Biochemist: The target is an HPt domain-containing protein from Sphingobacterium: MSKFKIINPEVLKSSMMNNMEMVKQLINLYLTQGKVDFETLQSAVEARDLQEVASKSHHIKPTMEYIGATDLRILFQELEQKAKKNEPSDVIEETFSRLKKDFDTAMIELEAYSTSLVDA

The starting nanobody, numbered sequentially along its chain, is: QVQLQESGGGLVQAGGSLRLSCAVSGIDFDDYLYYWYRQAPGKQRELVAIILFYGLTFYADSAKGRFTISRDNTKNTVYLQMDNLKPEDTAVYYCNAKRPGTEYWGQGTQVTVSS

Co-folded model of the target and the binder:
């Protein structure tokens, strides 16, 4: 496996006290419930529901720390703040586009990391 | 000032139940994972239960089927429901809040289970 750009497996492992069964379950949580939350955020952006954009961004933001995705946490905070300030739709959509690129990369990286744990 | 304040400990007969509470203040409750640990005299502190976001929980083998961890985000409080208590459950129980690079501990609450 090549190095990870978005996630940090060492942070993920230490968050679960190096218990690999807990690590696998945490990864599955991101790949299931985490993706659903992100899809809900995407729908809120498309609907221009800024209250929901701010709320969902706030909710997802801290969960990024436990996979070491510090850049993602920063982008979720940016999106939350811009939505709270009622910034124009194109600003919201531009920030979301950057966020989606990194989030999709993180999900690919989690799948790759999870696969390496099964093969080990 | 960050405060994790445990309550609900005490003396109980074997087979009985207790509910521990951990009231959290001074941090954003939703930013942290919450743990219950316990430490019996002369033993190392051991994990009892964890509660994650989305309500995912983990339990030590000694706690499975008897203990339930939960949280109430409106009260910024974490709970440990302990049923079918045994003398070997006697310990000081600690609430712990963790995020990468940061953790806080409560002062602990004594649980004593008599036979």
């Amino acid at each position: 496996m090549s190095k990870f750009k978005i996630i940090n497996p060492e942070v993920l492992k230490s968050s679960m006290m190096n218990n690999m069964e807990m690590v696998k379950q945490l990864i599955n949580l991101y790949l299931t419930q985490g993706k659903v939350d992100f899809e809900t955020l995407q729908s809120a952006v498309e609907a221009r529901d800024l209250q929901e954009v701010a709320s969902k961004s706030h909710h997802i933001k801290p969960t990024m720390e436990y996979i070491g995705a510090t850049d993602l946490r920063i982008l979720f905070q940016e999106l939350e703040q811009k939505a709270k300030k009622n910034e124009p739709s194109d600003v919201i959509e531009e920030t979301f586009s950057r966020l989606k690129k990194d989030f999709d990369t993180a999900m690919i990286e989690l799948e790759a990391y999870s696969t390496s744990l099964v093969d080990a | 000032q960050v405060q994790l304040q445990e309550s609900g400990g005490g003396l109980v007969q074997a087979g009985g139940s207790l509910r521990l509470s951990c009231a959290v203040s001074g941090i954003d409750f939703d930013d942290y994972l919450y743990y219950w640990y316990r430490q019996a005299p002369g033993k190392q502190r051991e994990l009892v239960a964890i509660i994650l976001f989305y309500g995912l929980t983990f339990y030590a083998d000694s706690a499975k089927g008897r203990f339930t961890i939960s949280r109430d985000n409106t009260k910024n409080t974490v709970y440990l429901q302990m049923d079918n208590l045994k003398p070997e459950d006697t310990a000081v129980y600690y609430c712990n809040a963790k995020r990468p690079g940061t953790e806080y501990w409560g002062q602990g609450t004594q649980v004593t289970v008599s036979s």

Structural biologist: All structures and binding changes here are computed predictions, not measurements.

Biochemist: Binder Asp31 in CDR1 meets target Pro62 and Tyr66, while Leu52 in CDR2 rests on target Met16. Suppose we introduce D31S/L52S?

Structural biologist: Probably little change in binding, so the start remains the incumbent. Ser31 keeps both contacts, including a backbone hydrogen bond to Tyr66. Ser52 leaves Met16, but binder Phe58 takes it up, perhaps compensating.

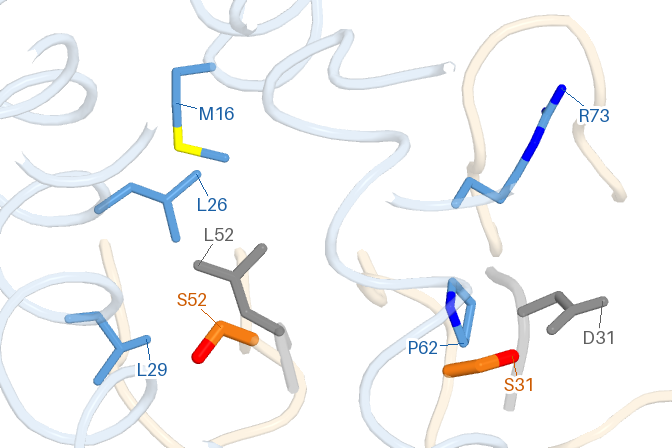
D31S/L52S near target Met16, Leu29 and Pro62, with old side chains gray, new ones orange and target residues blue. Here and below, any dashes link polar atoms that lie close in one sampled model; the text counts only contacts that most of the models share.

Biochemist: In CDR2, Phe53 lies against target Leu26, Leu29, Tyr30, Thr63 and Tyr66, and Phe58 against Met22 and Gln25. Would F53L/F58H bind better or worse?

Structural biologist: Better, by prediction, and it becomes the incumbent. Leu53 keeps all those partners but Leu29, and binder His58 keeps Met22. Binder Leu52 and Tyr54 gain contacts, though Tyr35 and Tyr54 lose hydrogen bonds. Smaller side chains may let the loop settle differently.

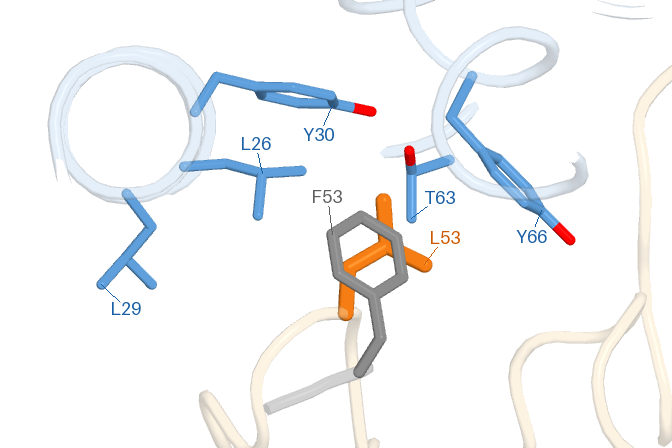
F53L among target Leu26, Leu29, Tyr30, Thr63 and Tyr66.

Biochemist: Binder Tyr35 grazes target Ser15 and Met17, His58 touches Met22, and Arg99 in CDR3 forms a salt bridge with Glu65. Does Y35W/H58M/R99D impair binding?

Structural biologist: Yes, severely in the prediction, with no reliable complex. Aspartate facing target Glu65 could turn attraction into repulsion, though the other replacements may contribute.

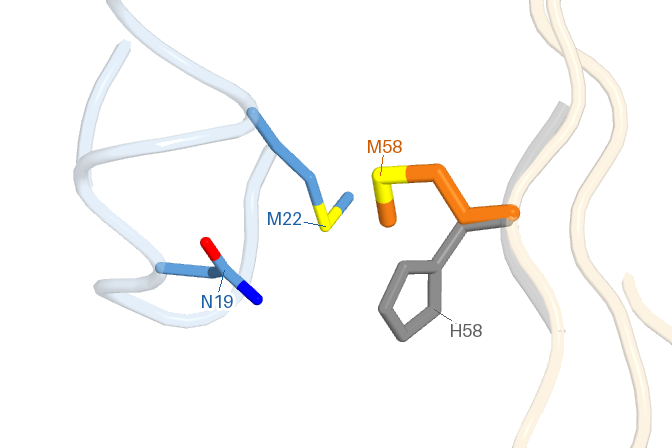
H58M near target Asn19 and Met22, with the mutant laid onto the incumbent's pose.

Biochemist: In CDR1, Asp28 brushes target His58 and Leu33 leans on target Tyr66. What would D28R/L33D do?

Structural biologist: Binding would probably weaken greatly. Arg28 hydrogen-bonds to target Ser55 and Asp33 to Tyr66, but binder Asp31 loses its backbone bond, and Leu52 and Leu53 lose hydrophobic contacts. Burying a charge beside Tyr66 may be costly.

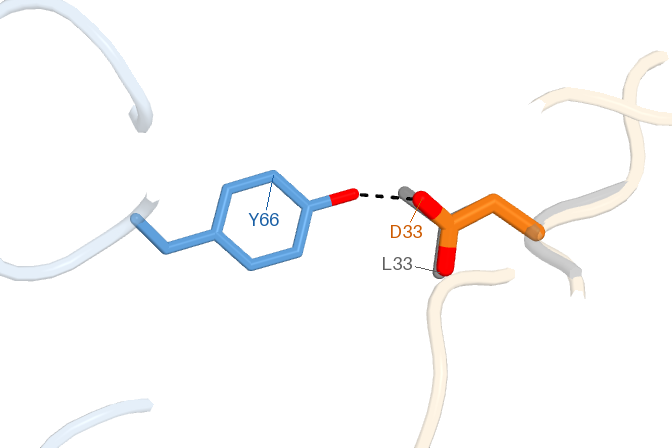
L33D beside target Tyr66, with the old binder laid onto the new pose.

Biochemist: Binder Tyr32 skims target Tyr66, Leu52 contacts Met16 and Met22, and Arg99 pairs with Glu65. Is Y32F/L52V/R99L better or worse?

Structural biologist: Predicted worse. Phe32 stays marginal, Val52 loses Met22, and Leu99 trades the salt bridge for contact with Tyr66. The lost charge pair is a plausible cause.

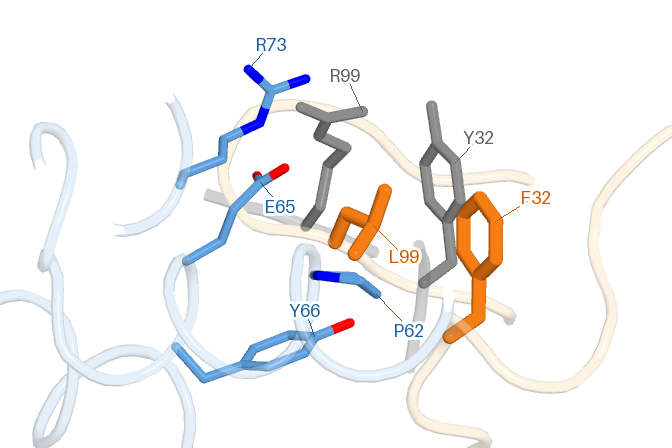
R99L/Y32F near target Pro62, Glu65, Tyr66 and Arg73.

Biochemist: Binder Asp30 hardly reaches target Pro62, His58 meets Met22, and Pro100 in CDR3 sits against Glu65 and Tyr66. Does D30N/H58R/P100Y impair binding?

Structural biologist: Yes, a large loss is predicted, and the placement is uncertain. Losing proline may loosen CDR3, and arginine may suit the nonpolar Met22 poorly.

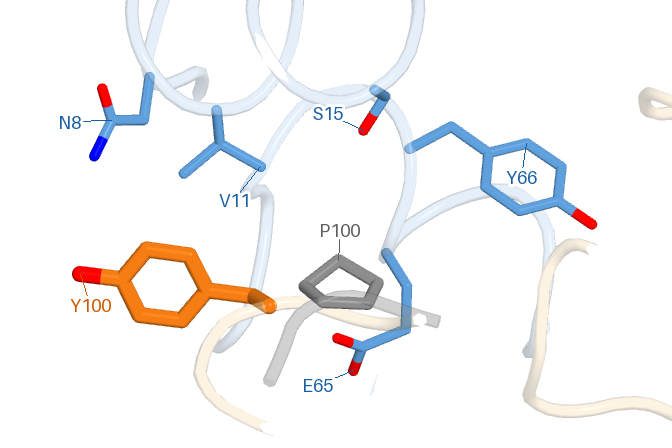
P100Y near target Val11, Glu65 and Tyr66.

Biochemist: Binder Leu52 touches target Met16 and Met22; Leu53 touches Leu26, Tyr30, Thr63 and Tyr66; Leu56 touches Gln25, Leu26 and Leu29. Suppose we make L52E/L53I/L56F?

Structural biologist: Probably little change, so the incumbent stays. Glu52 hydrogen-bonds to target Tyr30, Ile53 shifts to His59 and Pro62, and Phe56 extends over both methionines. CDR3 loses contacts with Tyr66, so gains and losses may cancel.

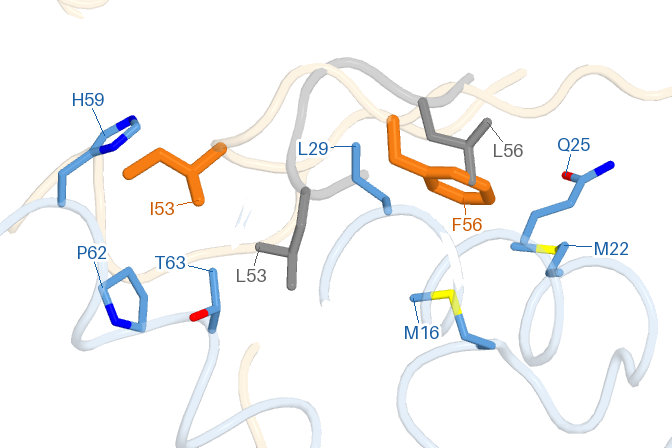
L56F/L53I near target Met16, Met22, Leu29, His59 and Pro62.

Biochemist: Binder Ile50 skirts target Met17 and Met22, Tyr54 covers Leu29, Tyr30, Gln33 and Gly34, and Pro100 meets Glu65 and Tyr66. How does I50G/Y54S/P100R compare?

Structural biologist: Far worse by prediction, without a dependable binding mode. Serine cannot cover the ring's stretch of helix, and the other replacements may make the loops floppier.

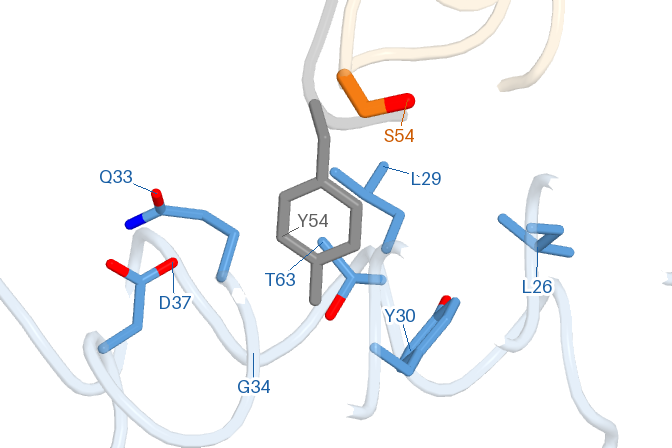
Y54S beside target Leu29, Tyr30, Gln33 and Gly34.

Biochemist: Binder Ile50 and His58 both border target Met22, Ile50 only lightly. Does I50V/H58T impair binding?

Structural biologist: Yes, the prediction is weaker. Thr58 keeps Met22, but Val50 has no consistent partner. The shorter side chains may cover the methionines less well.

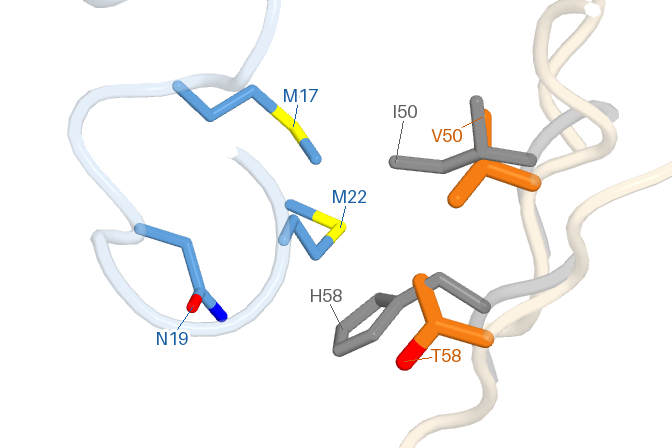
H58T/I50V near target Met17, Asn19 and Met22.

Biochemist: What would D30F/I50W do, given that binder Asp30 only grazes target Pro62, and Ile50 the two methionines?

Structural biologist: Expected binding stays about level. Phe30 reaches target His59 and Trp50 lies against Met17 and Met22, but the mutant isn't kept. The contacts don't explain the lack of gain.

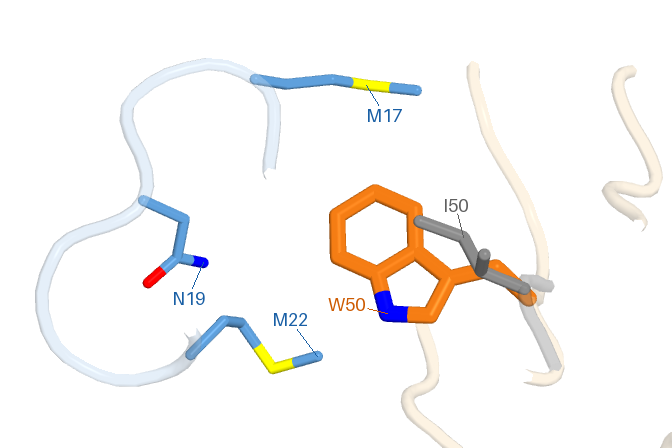
I50W near target Met17, Asn19 and Met22.

Biochemist: Binder Leu33 and Leu53 share target Tyr66, with Leu53 also against Leu26, Tyr30 and Thr63. Is L33I/L53P better or worse?

Structural biologist: Predicted much worse, with no trustworthy docking. Proline could distort CDR2, and isoleucine's branching might fit poorly beside Tyr66.

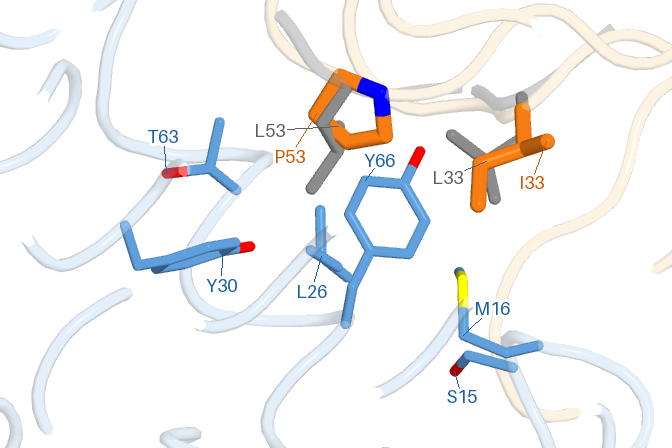
L53P/L33I near target Leu26, Tyr30, Thr63 and Tyr66.

Biochemist: Binder Tyr35 brushes target Ser15 and Met17, Leu52 meets Met16 and Met22, and Tyr54 spans Leu29, Tyr30, Gln33 and Gly34. Does Y35Q/L52F/Y54F impair binding?

Structural biologist: Yes, it is modelled as weaker. Gln35 scarcely reaches Met17, Phe52 keeps both methionines, and Phe54 shifts toward target Leu26 and Thr63. Binder Leu53 loses Leu26 and Tyr30, perhaps through crowding.

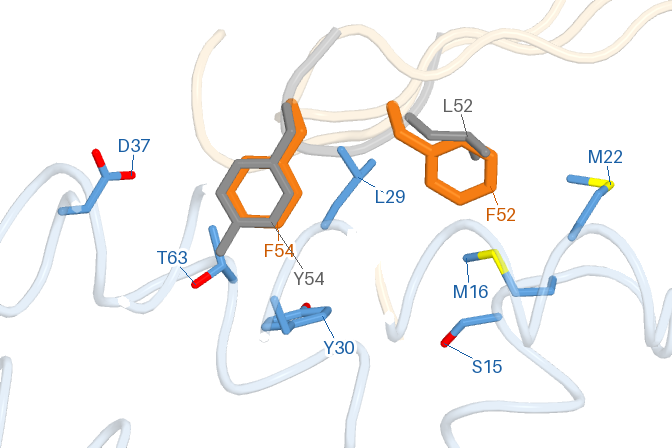
Y54F/L52F near target Met16, Met22, Leu29, Tyr30 and Thr63.

Biochemist: Binder Leu52 and Tyr54 have those same partners, and Lys98 in CDR3 makes a backbone hydrogen bond to target Tyr66. Suppose we introduce L52A/Y54F/K98R?

Structural biologist: Binding would likely improve, making this the incumbent. Ala52 keeps Met16, Phe54 adds Thr63, and Arg98 retains the bond. Binder Tyr35 regains a hydrogen bond to the backbone of target Ser15, and Leu56 reaches Met22. Y54F appears in a losing mutant too, so its neighbours probably matter; alanine may leave it room.

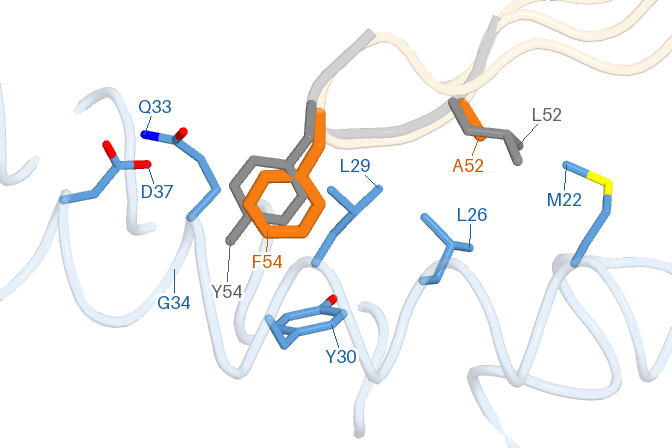
Y54F/L52A near target Met22, Leu29, Tyr30, Gln33 and Gly34.

Biochemist: Binder Leu33, Leu53 and Pro100 all surround target Tyr66. Would L33D/L53Y/P100R bind better or worse?

Structural biologist: Far worse, the prediction says, and no convincing complex emerges. Changing three neighbours of that ring may dismantle its cradle, but I can't apportion blame.

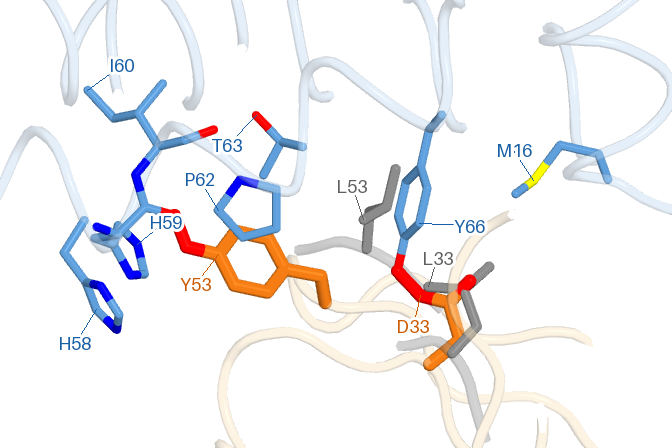
L53Y/L33D near target Met16, Pro62, Thr63 and Tyr66.

Biochemist: Binder Asp31 now forms a salt bridge with target Arg73, and Phe54 covers Leu29, Tyr30, Gln33, Gly34 and Thr63. Does D31N/F54M impair binding?

Structural biologist: Yes, the computed loss is large. Asn31 touches Pro62 and keeps its backbone bond to Tyr66 but forfeits the bridge, while Met54 holds only Leu29 and Tyr30. Ser31 is tolerated in the starting design, so I suspect the missing ring.

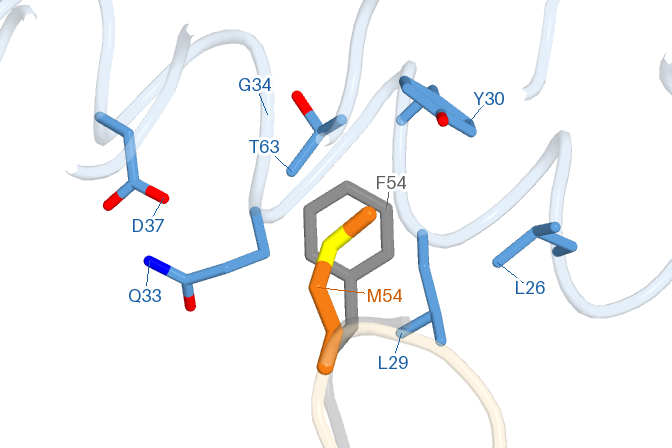
F54M beside target Leu29, Tyr30, Gln33, Gly34 and Thr63.

Biochemist: Binder Leu53 sits among target Tyr30, Thr63 and Tyr66, and Arg99 bridges to Glu65. What would L53S/R99V do?

Structural biologist: Binding would probably fall sharply, and the geometry is unresolved. Removing both a hydrophobic anchor and a charge pair likely leaves too little grip.

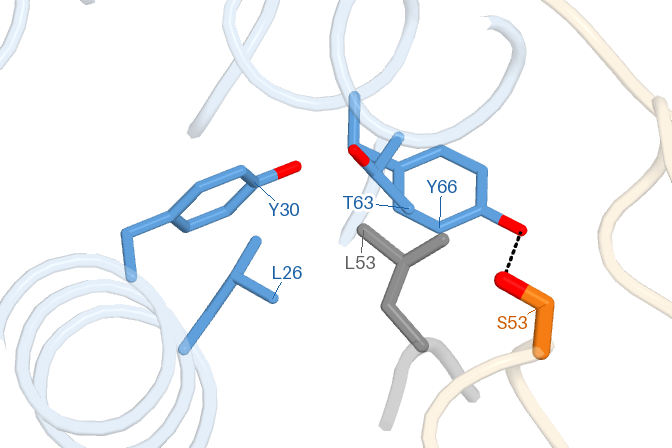
L53S among target Leu26, Tyr30, Thr63 and Tyr66.

Biochemist: Binder Asp31 bonds to target Tyr66 and Arg73, Leu33 rests on Tyr66, and Tyr35 engages Ser15 and Met17. Is D31E/L33Q/Y35F better or worse?

Structural biologist: Predicted better, so it becomes the incumbent. The longer Glu31 bridges to both target Lys61 and Arg73, despite nearing Glu65. Gln33 stays against Tyr66 and adds a backbone hydrogen bond. Phe35 keeps Met17 but loses the bond to Ser15. The extra salt bridge may help, though no replacement is isolated.

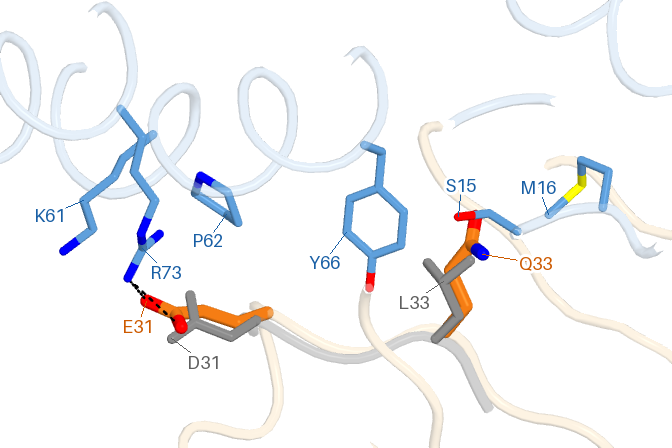
D31E/L33Q near target Lys61, Pro62, Tyr66 and Arg73.

Biochemist: Which design is best overall?

Structural biologist: That one, which carries F53L/F58H, L52A/Y54F/K98R and D31E/L33Q/Y35F. It is predicted to bind far better than the start, with a confidently modelled interface: QVQLQESGGGLVQAGGSLRLSCAVSGIDFDEYQYFWYRQAPGKQRELVAIIALFGLTHYADSAKGRFTISRDNTKNTVYLQMDNLKPEDTAVYYCNARRPGTEYWGQGTQVTVSS

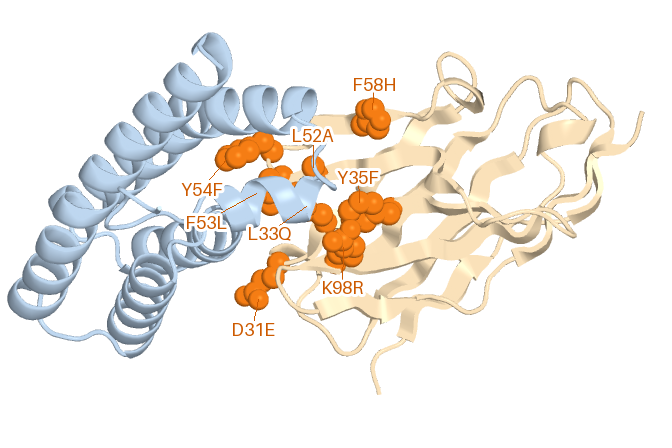
The final complex, with the target pale blue, the binder pale orange and side chains that differ from the start as orange spheres.

Biochemist: What does this target want from a binder?

Structural biologist: The predictions favor enclosing target Tyr66 with binder Leu53, Pro100 and an uncharged residue at 33, glutamine or leucine, plus backbone hydrogen bonds from 31, 33 and 98. They favor complementary charges nearby: Glu31 for target Lys61 and Arg73, and Arg99 for Glu65. The target helix around Leu29 and Tyr30 suits an aromatic ring at binder position 54 with leucine at 56. Its methionines are covered by binder Phe35, Ile50, Ala52 and His58.

They disfavor aspartate at 33, proline, serine or tyrosine at 53, losing the ring at 54, shrinking Ile50, and the replacements tried for His58, Arg99 and Pro100. Every mutant combines replacements, so these single-position preferences remain inferences.